Q: The target is a DUF370 domain-containing protein from a Syntrophomonadaceae bacterium: MFLHLGSDNMITTDQIIAIINIDEIVNKSIQDIIDIGIVEKKVNQIVPKDKAKSLIITTDRIFLSPISSATLLKRAKQSHEGGNYDTSGKWI

The starting nanobody is: QVQLQESGGGLVQAGGSLRLSCAASGSIFSIPAMGWYRQAPGKQREFVAISLPTFPLYAGSVKGRFTISRDNAKNTVYLQMNSLEPEDTAVYYCNVQQGSKSYWGQGTQVTVSA

Co-folded model of the target and the binder:
Amino acid sequence: MFLHLGSDNMITTDQIIAIINIDEIVNKSIQDIIDIGIVEKKVNQIVPKDKAKSLIITTDRIFLSPISSATLLKRAKQSHEGGNYDTSGKWI
Amino acid sequence: QVQLQESGGGLVQAGGSLRLSCAASGSIFSIPAMGWYRQAPGKQREFVAISLPTFPLYAGSVKGRFTISRDNAKNTVYLQMNSLEPEDTAVYYCNVQQGSKSYWGQGTQVTVSA
């Protein structure tokens, strides 16, 4: 199963650990994960940090996506026959 | 509600080692990000290291000296601190990030004497 994260960026849904809303005020640890992840070259910035609406944590890297976490979750549920993203703590 | 219990702090001479532990309990319904911050007197709390479920991130000042690891069955994160320097002296706080919610421990003192 594939999930489109914006532009030419697609991942398989089994790689997803968390989809986090960052369109709102984020706490310090989320901000540090993004900032340090960029320095460590673990972040794929599909859009610049200030334009990103969601943070997608996967098994080997992090994505900053212009697509909202709600939209990504809806798409992932529609393409997954019985998946339950709440069990992975992904997000809210 | 998530409760955090830190342990492993203490007094050590420069060049020594300590291992910090933090056990998380309560409403853990995912594989959270778990890590460590520290605060020296008169300074802001600063990032040290965080373990995402499958890979870690480190502050540049500790990379190569500190190693973070986790035991998911026990919901516990560890910080192995080697080659300690007096500048590492701080209160070390466990941090658990579960989705958009952040939880903090009470802190454990680490003191590195010259």
């Amino acid at each position: 199963m594939f999930l489109h994260l914006g532009s030419d960026n697609m991942i398989t849904t089994d790689q997803i650990i968390a989809i986090i809303n960052i369109d709102e005020i984020v706490n310090k640890s989320i901000q540090d994960i993004i900032d340090i992840g960029i320095v460590e070259k673990k972040v794929n910035q599909i859009v610049p940090k200030d334009k990103a609406k969601s943070l997608i944590i996967t098994t080997d890297r992090i994505f900053l996506s212009p697509i909202s976490s709600a939209t990504l979750l809806k798409r992932a549920k529609q393409s997954h026959e019985g998946g339950n993203y709440d069990t992975s703590g992904k997000w809210i | 509600q998530v409760q955090l219990q830190e342990s492993g702090g203490g007094l050590v001479q420069a060049g020594g080692s300590l291992r910090l532990s933090c056990a998380a309990s309560g409403s853990i319904f995912s594989i959270p990000a778990m890590g460590w911050y520290r605060q020296a007197p008169g300074k802001q709390r600063e990032f040290v290291a965080i373990s995402l479920p499958t890979f870690p991130l480190y502050a540049g000042s500790v990379k190569g000296r500190f190693t973070i690891s986790r035991d998911n069955a026990k919901n516990t994160v560890y910080l192995q601190m080697n080659s300690l320097e007096p500048e590492d002296t701080a209160v070390y706080y466990c941090n658990v990030q579960q989705g958009s919610k952040s939880y903090w421990g009470q802190g454990t003192q680490v003191t590195v004497s010259a």

All structures and binding effects here are computed predictions, not experimental measurements.

The first candidate mutates the binder, numbered sequentially, with P53V and L57I in CDR2. P53 touches target I17, and L57 rests on target I33, G37 and E40. Would this make predicted binding worse or better?

A: Worse. V53 keeps target I17, but the new isoleucine reaches only I36, and binder T54 stops packing against T59. Branching nearer the backbone may fit position 57 poorly, though either mutation could be responsible.

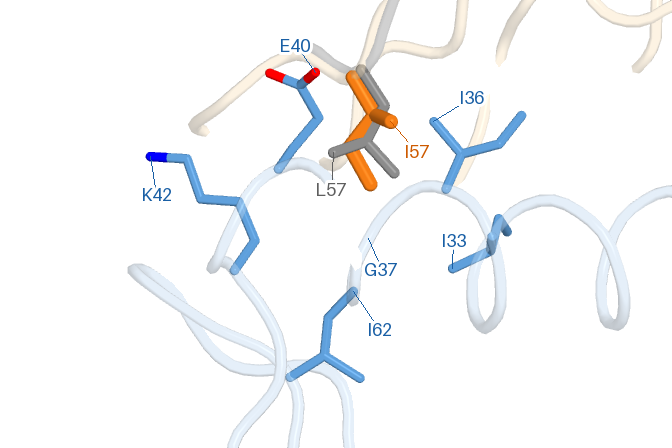
L57I near target I33, I36, G37 and E40, with the old side chain gray, the new one orange and the target blue. Throughout, dashed lines are the polar contacts of just the one model drawn; a bond that most other predictions lack is treated as absent in the text.

Q: L57Y changes that same leucine, alongside S102D in CDR3, where serine touches target N27. Is this a predicted upgrade or downgrade?

A: A large downgrade, with no reliable pose. Tyrosine may be too bulky against the target helix, but the added charge could also matter.

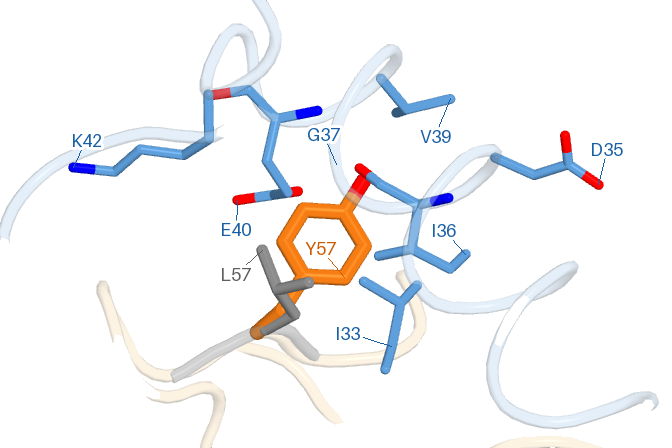
L57Y overlaid on the earlier pose, near target I33, G37 and E40.

Q: Next come G99W and S102H. G99 grazes target I30, G89 and W91, while S102 contacts N27. Is modelled binding tighter or looser than the baseline's?

A: Looser. W99 reaches target I16, I19, L73, A76 and Y85, with backbone hydrogen bonds to I17 and I19, while H102 brushes I92. But the pose shifts, and binder Y37 loses target D32, as binder I50 does I33. Those losses may outweigh the gains.

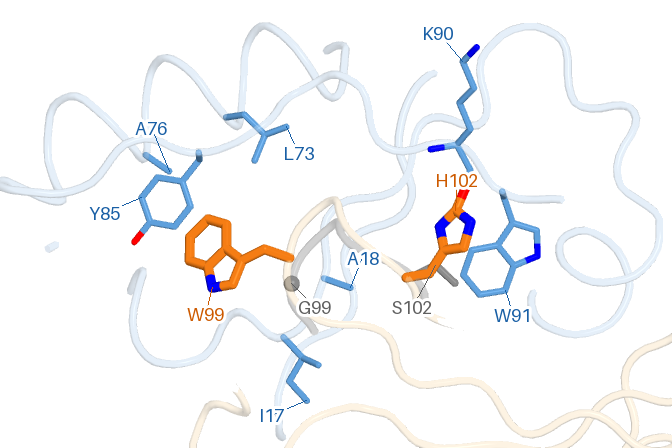
G99W and S102H near target I17, L73 and Y85, with the old binder overlaid on the new pose.

Q: In CDR1, F29 and S30 only skim target D86 and K90, respectively. Is predicted binding preserved, improved or reduced by F29T with S30N?

A: Preserved. T29 has no lasting contact, while N30 lies against target K90 and hydrogen-bonds to the I17 and K90 backbones. Those additions bring no evident gain.

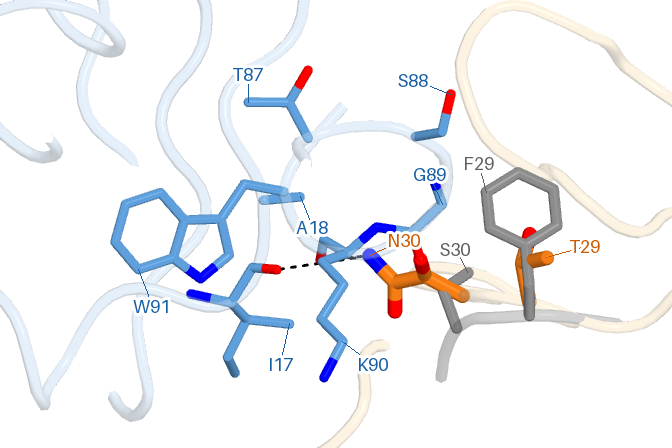
S30N and F29T near target I17 and K90.

Q: F55 in CDR2 lies against target K42, T59, D60, R61 and I62. Is binding expected to get worse or better with F55L plus G99A, at the lightly touching glycine?

A: Worse, most likely. L55 retains only target K42 and I62, A99 grazes W91 and I92, and binder T54 stops packing on T59. Reduced coverage may contribute, but neither mutation is isolated.

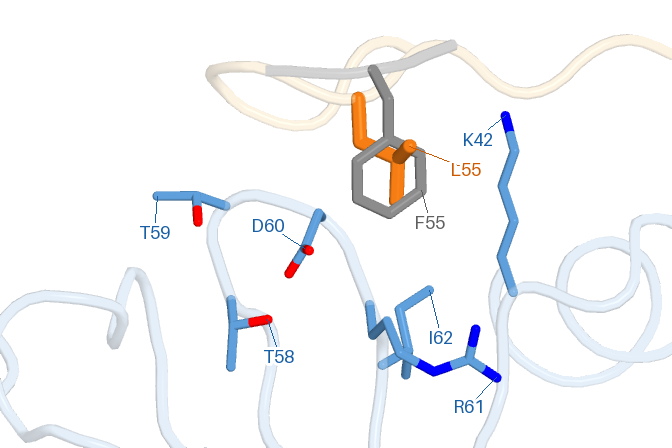
F55L near target K42, T59, D60, R61 and I62.

Q: Would P53R alone, replacing the proline against target I17, weaken or strengthen predicted binding?

A: Neither. Arginine still touches I17, perhaps through its hydrocarbon stem, and binder P32 picks up target A18.

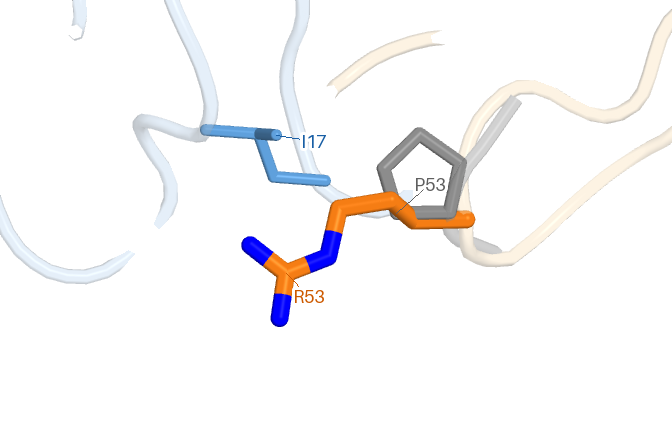
P53R beside target I17.

Q: In CDR3, Q97 hydrogen-bonds to target N27 and S29 and touches I30, while K101 brushes N27. Is Q97F with K101D an expected upgrade or downgrade?

A: A downgrade. F97 meets target S29, I30, I33 and W91, and D101 makes no stable contact. The ring may not repay the lost hydrogen bonds, or the charge reversal may hurt.

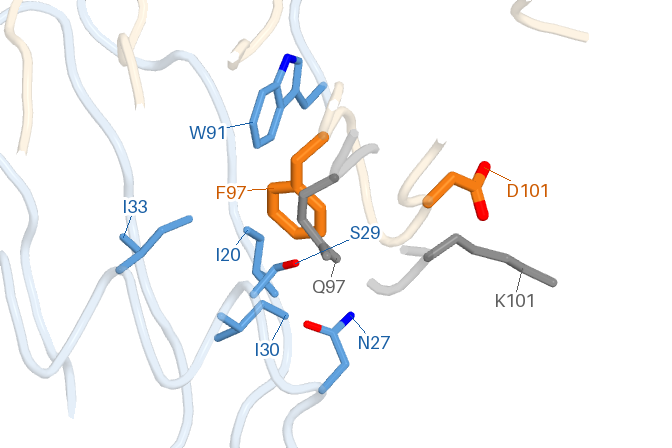
Q97F and K101D near target N27, S29, I30 and W91.

Q: Binder I31 has no regular partner, and L57 sits on the target helix. Does I31N with L57F give a tighter or looser modelled binder?

A: Far looser, without a dependable pose. Both aromatic replacements at 57 suggest crowding, though each has a companion mutation.

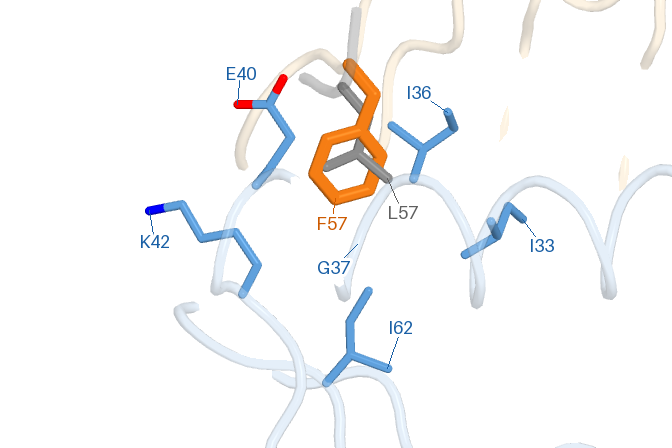
L57F near target I33, G37 and E40.

Q: F55Q alone replaces the ring spanning target K42 and T59 through I62. Is predicted binding preserved, improved or reduced?

A: Reduced. Glutamine keeps only target K42, and the pose moves, separating binder Y37 from target D32 and binder I50 from I33. A polar amide may suit this patch poorly.

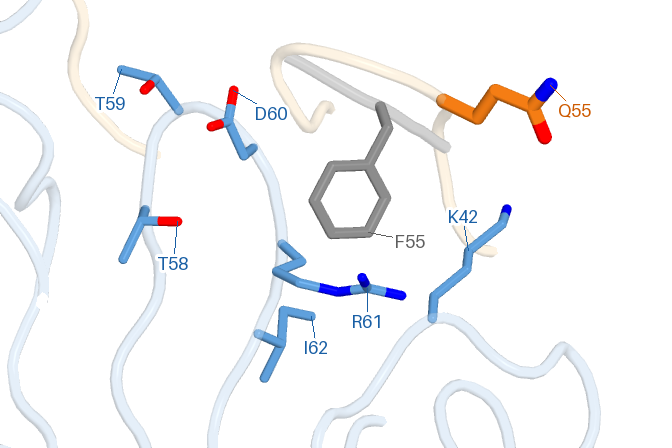
F55Q near target K42, T59 and I62.

Q: T54 touches target I17 and T59 and hydrogen-bonds to the T59 backbone; G99 makes only glancing contacts. Should T54R with G99S bind worse or better?

A: Worse, the predictions suggest. R54 keeps only the T59 packing, S99 skims target D86, S88 and K90, and binder S100 loses its backbone bond to N27. The missing hydrogen bonds may explain it.

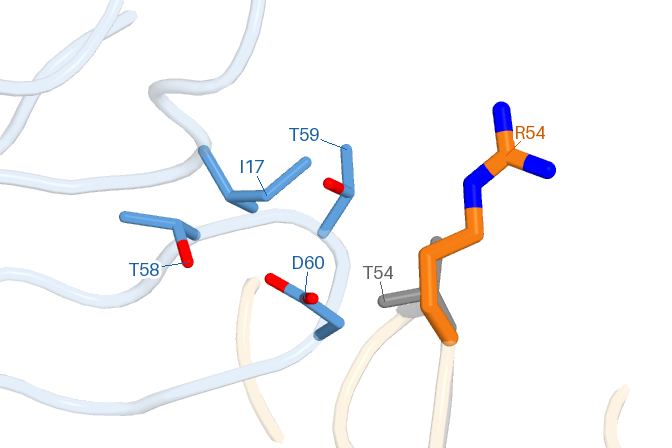
T54R near target I17 and T59.

Q: Would T54R with F55V, changing both residues that rest on target T59, make modelled binding worse or better?

A: Much worse. In a shifted pose, R54 touches target T59 and D60 and bonds backbone-to-backbone with T59, but V55 reaches only K42. Changing both neighbors probably disturbs the loop's fit.

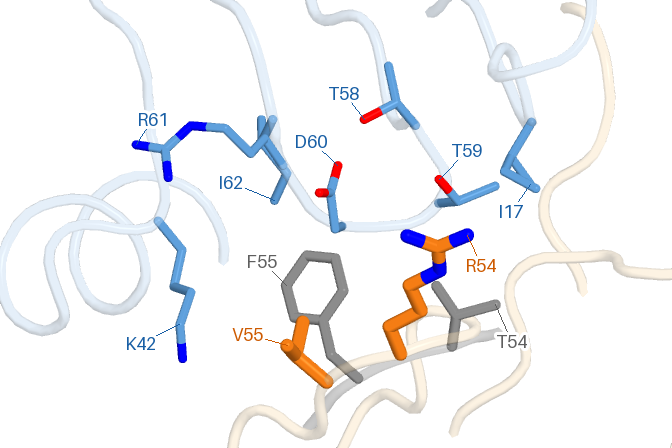
F55V and T54R near target K42, T59 and D60.

Q: F29 hardly reaches target D86, and S102 touches N27. Is F29A with S102H a predicted upgrade or downgrade?

A: A steep downgrade, with no trustworthy pose. Both S102H candidates suffer, casting suspicion on histidine, although alanine might also unsettle CDR1.

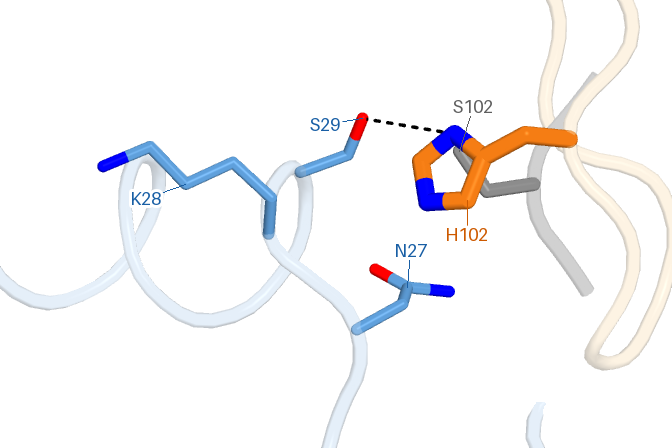
S102H near target N27, K28 and S29.

Q: F55G removes the whole side chain covering target K42 through the T59–I62 stretch. Is computed binding tighter or looser?

A: Neither; it roughly matches the baseline. G55 merely grazes target K42. The pose shifts, with binder Y37 releasing target D32 while binder F47 gains S29 and I33. F55Q rearranges similarly, so contacts don't explain the difference, but the ring appears dispensable here.

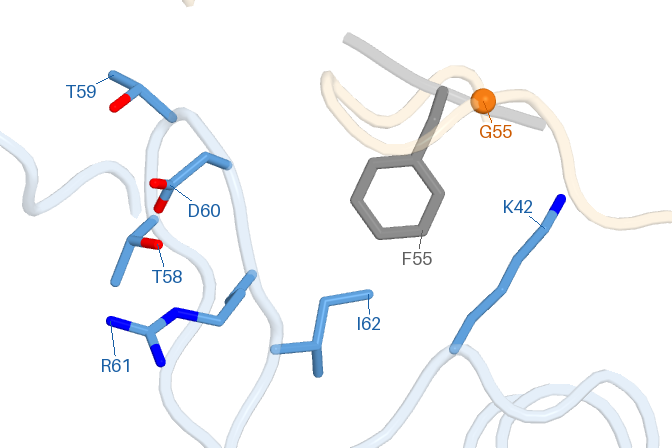
F55G near target K42, T59 and I62.

Q: F55T and L57D replace the hydrophobic residues against target I62 and I33, respectively. Is expected binding preserved, improved or reduced?

A: Greatly reduced, and no convincing pose emerges. Aspartate near target E40 could be repelled, on top of the lost hydrophobic packing.

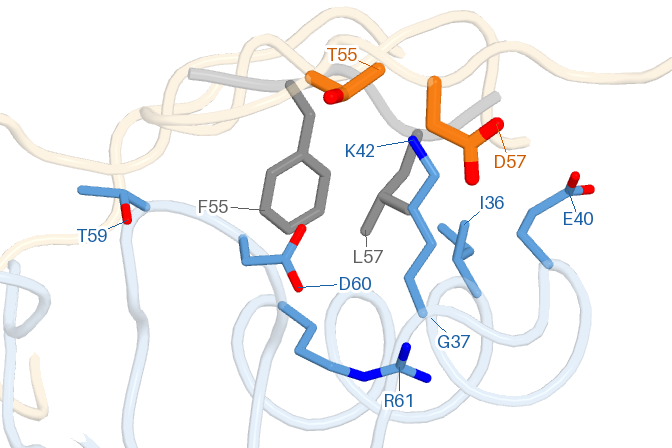
L57D and F55T near target G37, E40 and K42.

Q: Binder P32 lacks a steady contact, and the S100 backbone hydrogen-bonds to target N27. Is binding predicted to get worse or better with P32N and S100N?

A: Better, most likely, and both carry forward as the baseline. N32 still has no partner, and N100 keeps the bond. Binder T54 gains a hydrogen bond to the target T58 backbone, and binder Q97 packs against S29, suggesting an indirect effect on loop shape.

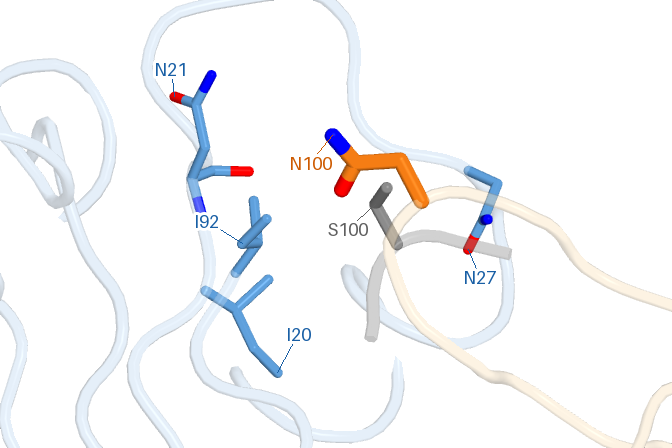
S100N near target I20, N21 and N27.

Q: L52 in CDR2 rests on target I33 and I62. Would L52Y worsen or improve modelled binding?

A: Improve it, so it joins the baseline. Y52 contacts target I57 and I62 as the pose shifts. Binder I31 gains target T59 and binder A33 gains I17, while binder Y37 trades K28 and D32 for S29. The larger ring plausibly fits these hydrophobic strand residues better.

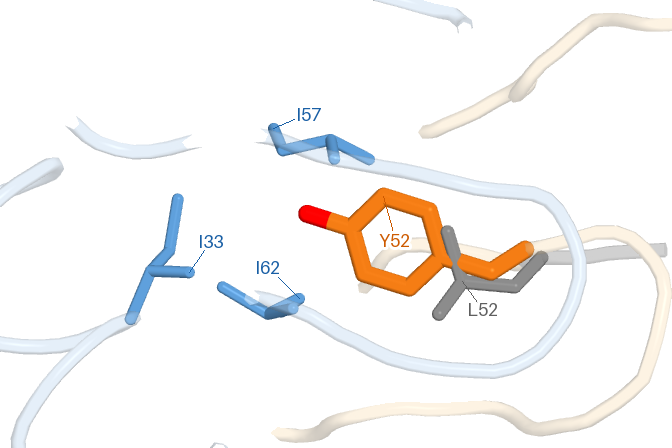
L52Y near target I33, I57 and I62, with the old binder overlaid on the new pose.

Q: Binder P56 has no consistent contact, and Q97 now just brushes target I17, A18 and I57. Is P56L with Q97L a predicted upgrade or downgrade?

A: An upgrade, and both are kept. L97 settles against target I17 and A18, while L56 makes no lasting contact. Binder F47 gains target D32, although binder E46 nears that like charge and Y52 loses I62. Leucine probably suits the nonpolar patch glutamine now faces, but P56L may help indirectly.

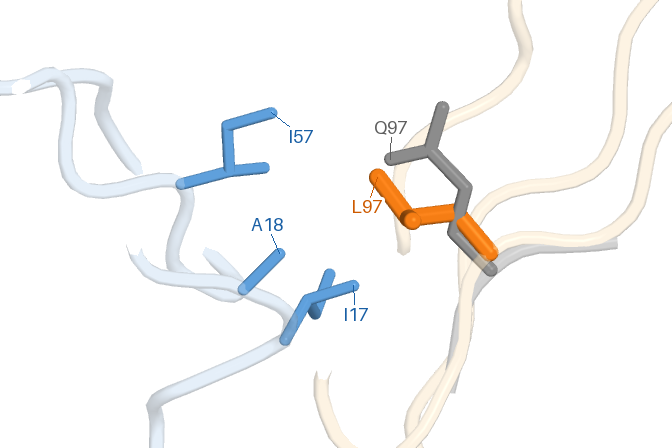
Q97L near target I17, A18 and I57.

Q: Which design is best overall?

A: The one carrying P32N, L52Y, P56L, Q97L and S100N, predicted to bind far better than the start, with a confidently modelled interface: QVQLQESGGGLVQAGGSLRLSCAASGSIFSINAMGWYRQAPGKQREFVAISYPTFLLYAGSVKGRFTISRDNAKNTVYLQMNSLEPEDTAVYYCNVLQGNKSYWGQGTQVTVSA

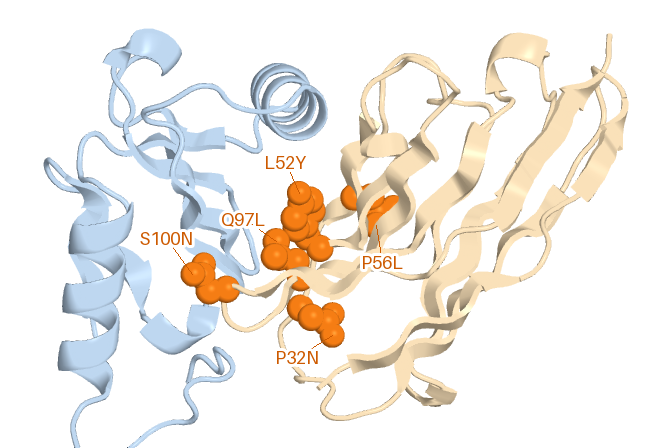
The final complex, with the target pale blue, the binder pale orange and mutated side chains as orange spheres.

Q: What does this target want from a binder?

A: The predictions favor nonpolar packing on its strands, with binder Y52 against target I57 and L97 against I17 and A18, alongside backbone bonds from binder G99 and N100 to I17. On the target helix, they favor hydrophobic binder F47 and I50 against I33, leucine at 57 against G37 and E40, and positive K63 paired with E40. At the target's T59–D60 loop, they favor small, hydrogen-bonding T54 with F55 beside it, though glycine at 55 is tolerated in the starting design.

They disfavor glutamine at 55. On the weaker evidence of paired mutations, they also argue against replacing L57 or G99, arginine at 54, phenylalanine at 97, and histidine or aspartate at 102. Added contacts alone need not improve predicted binding.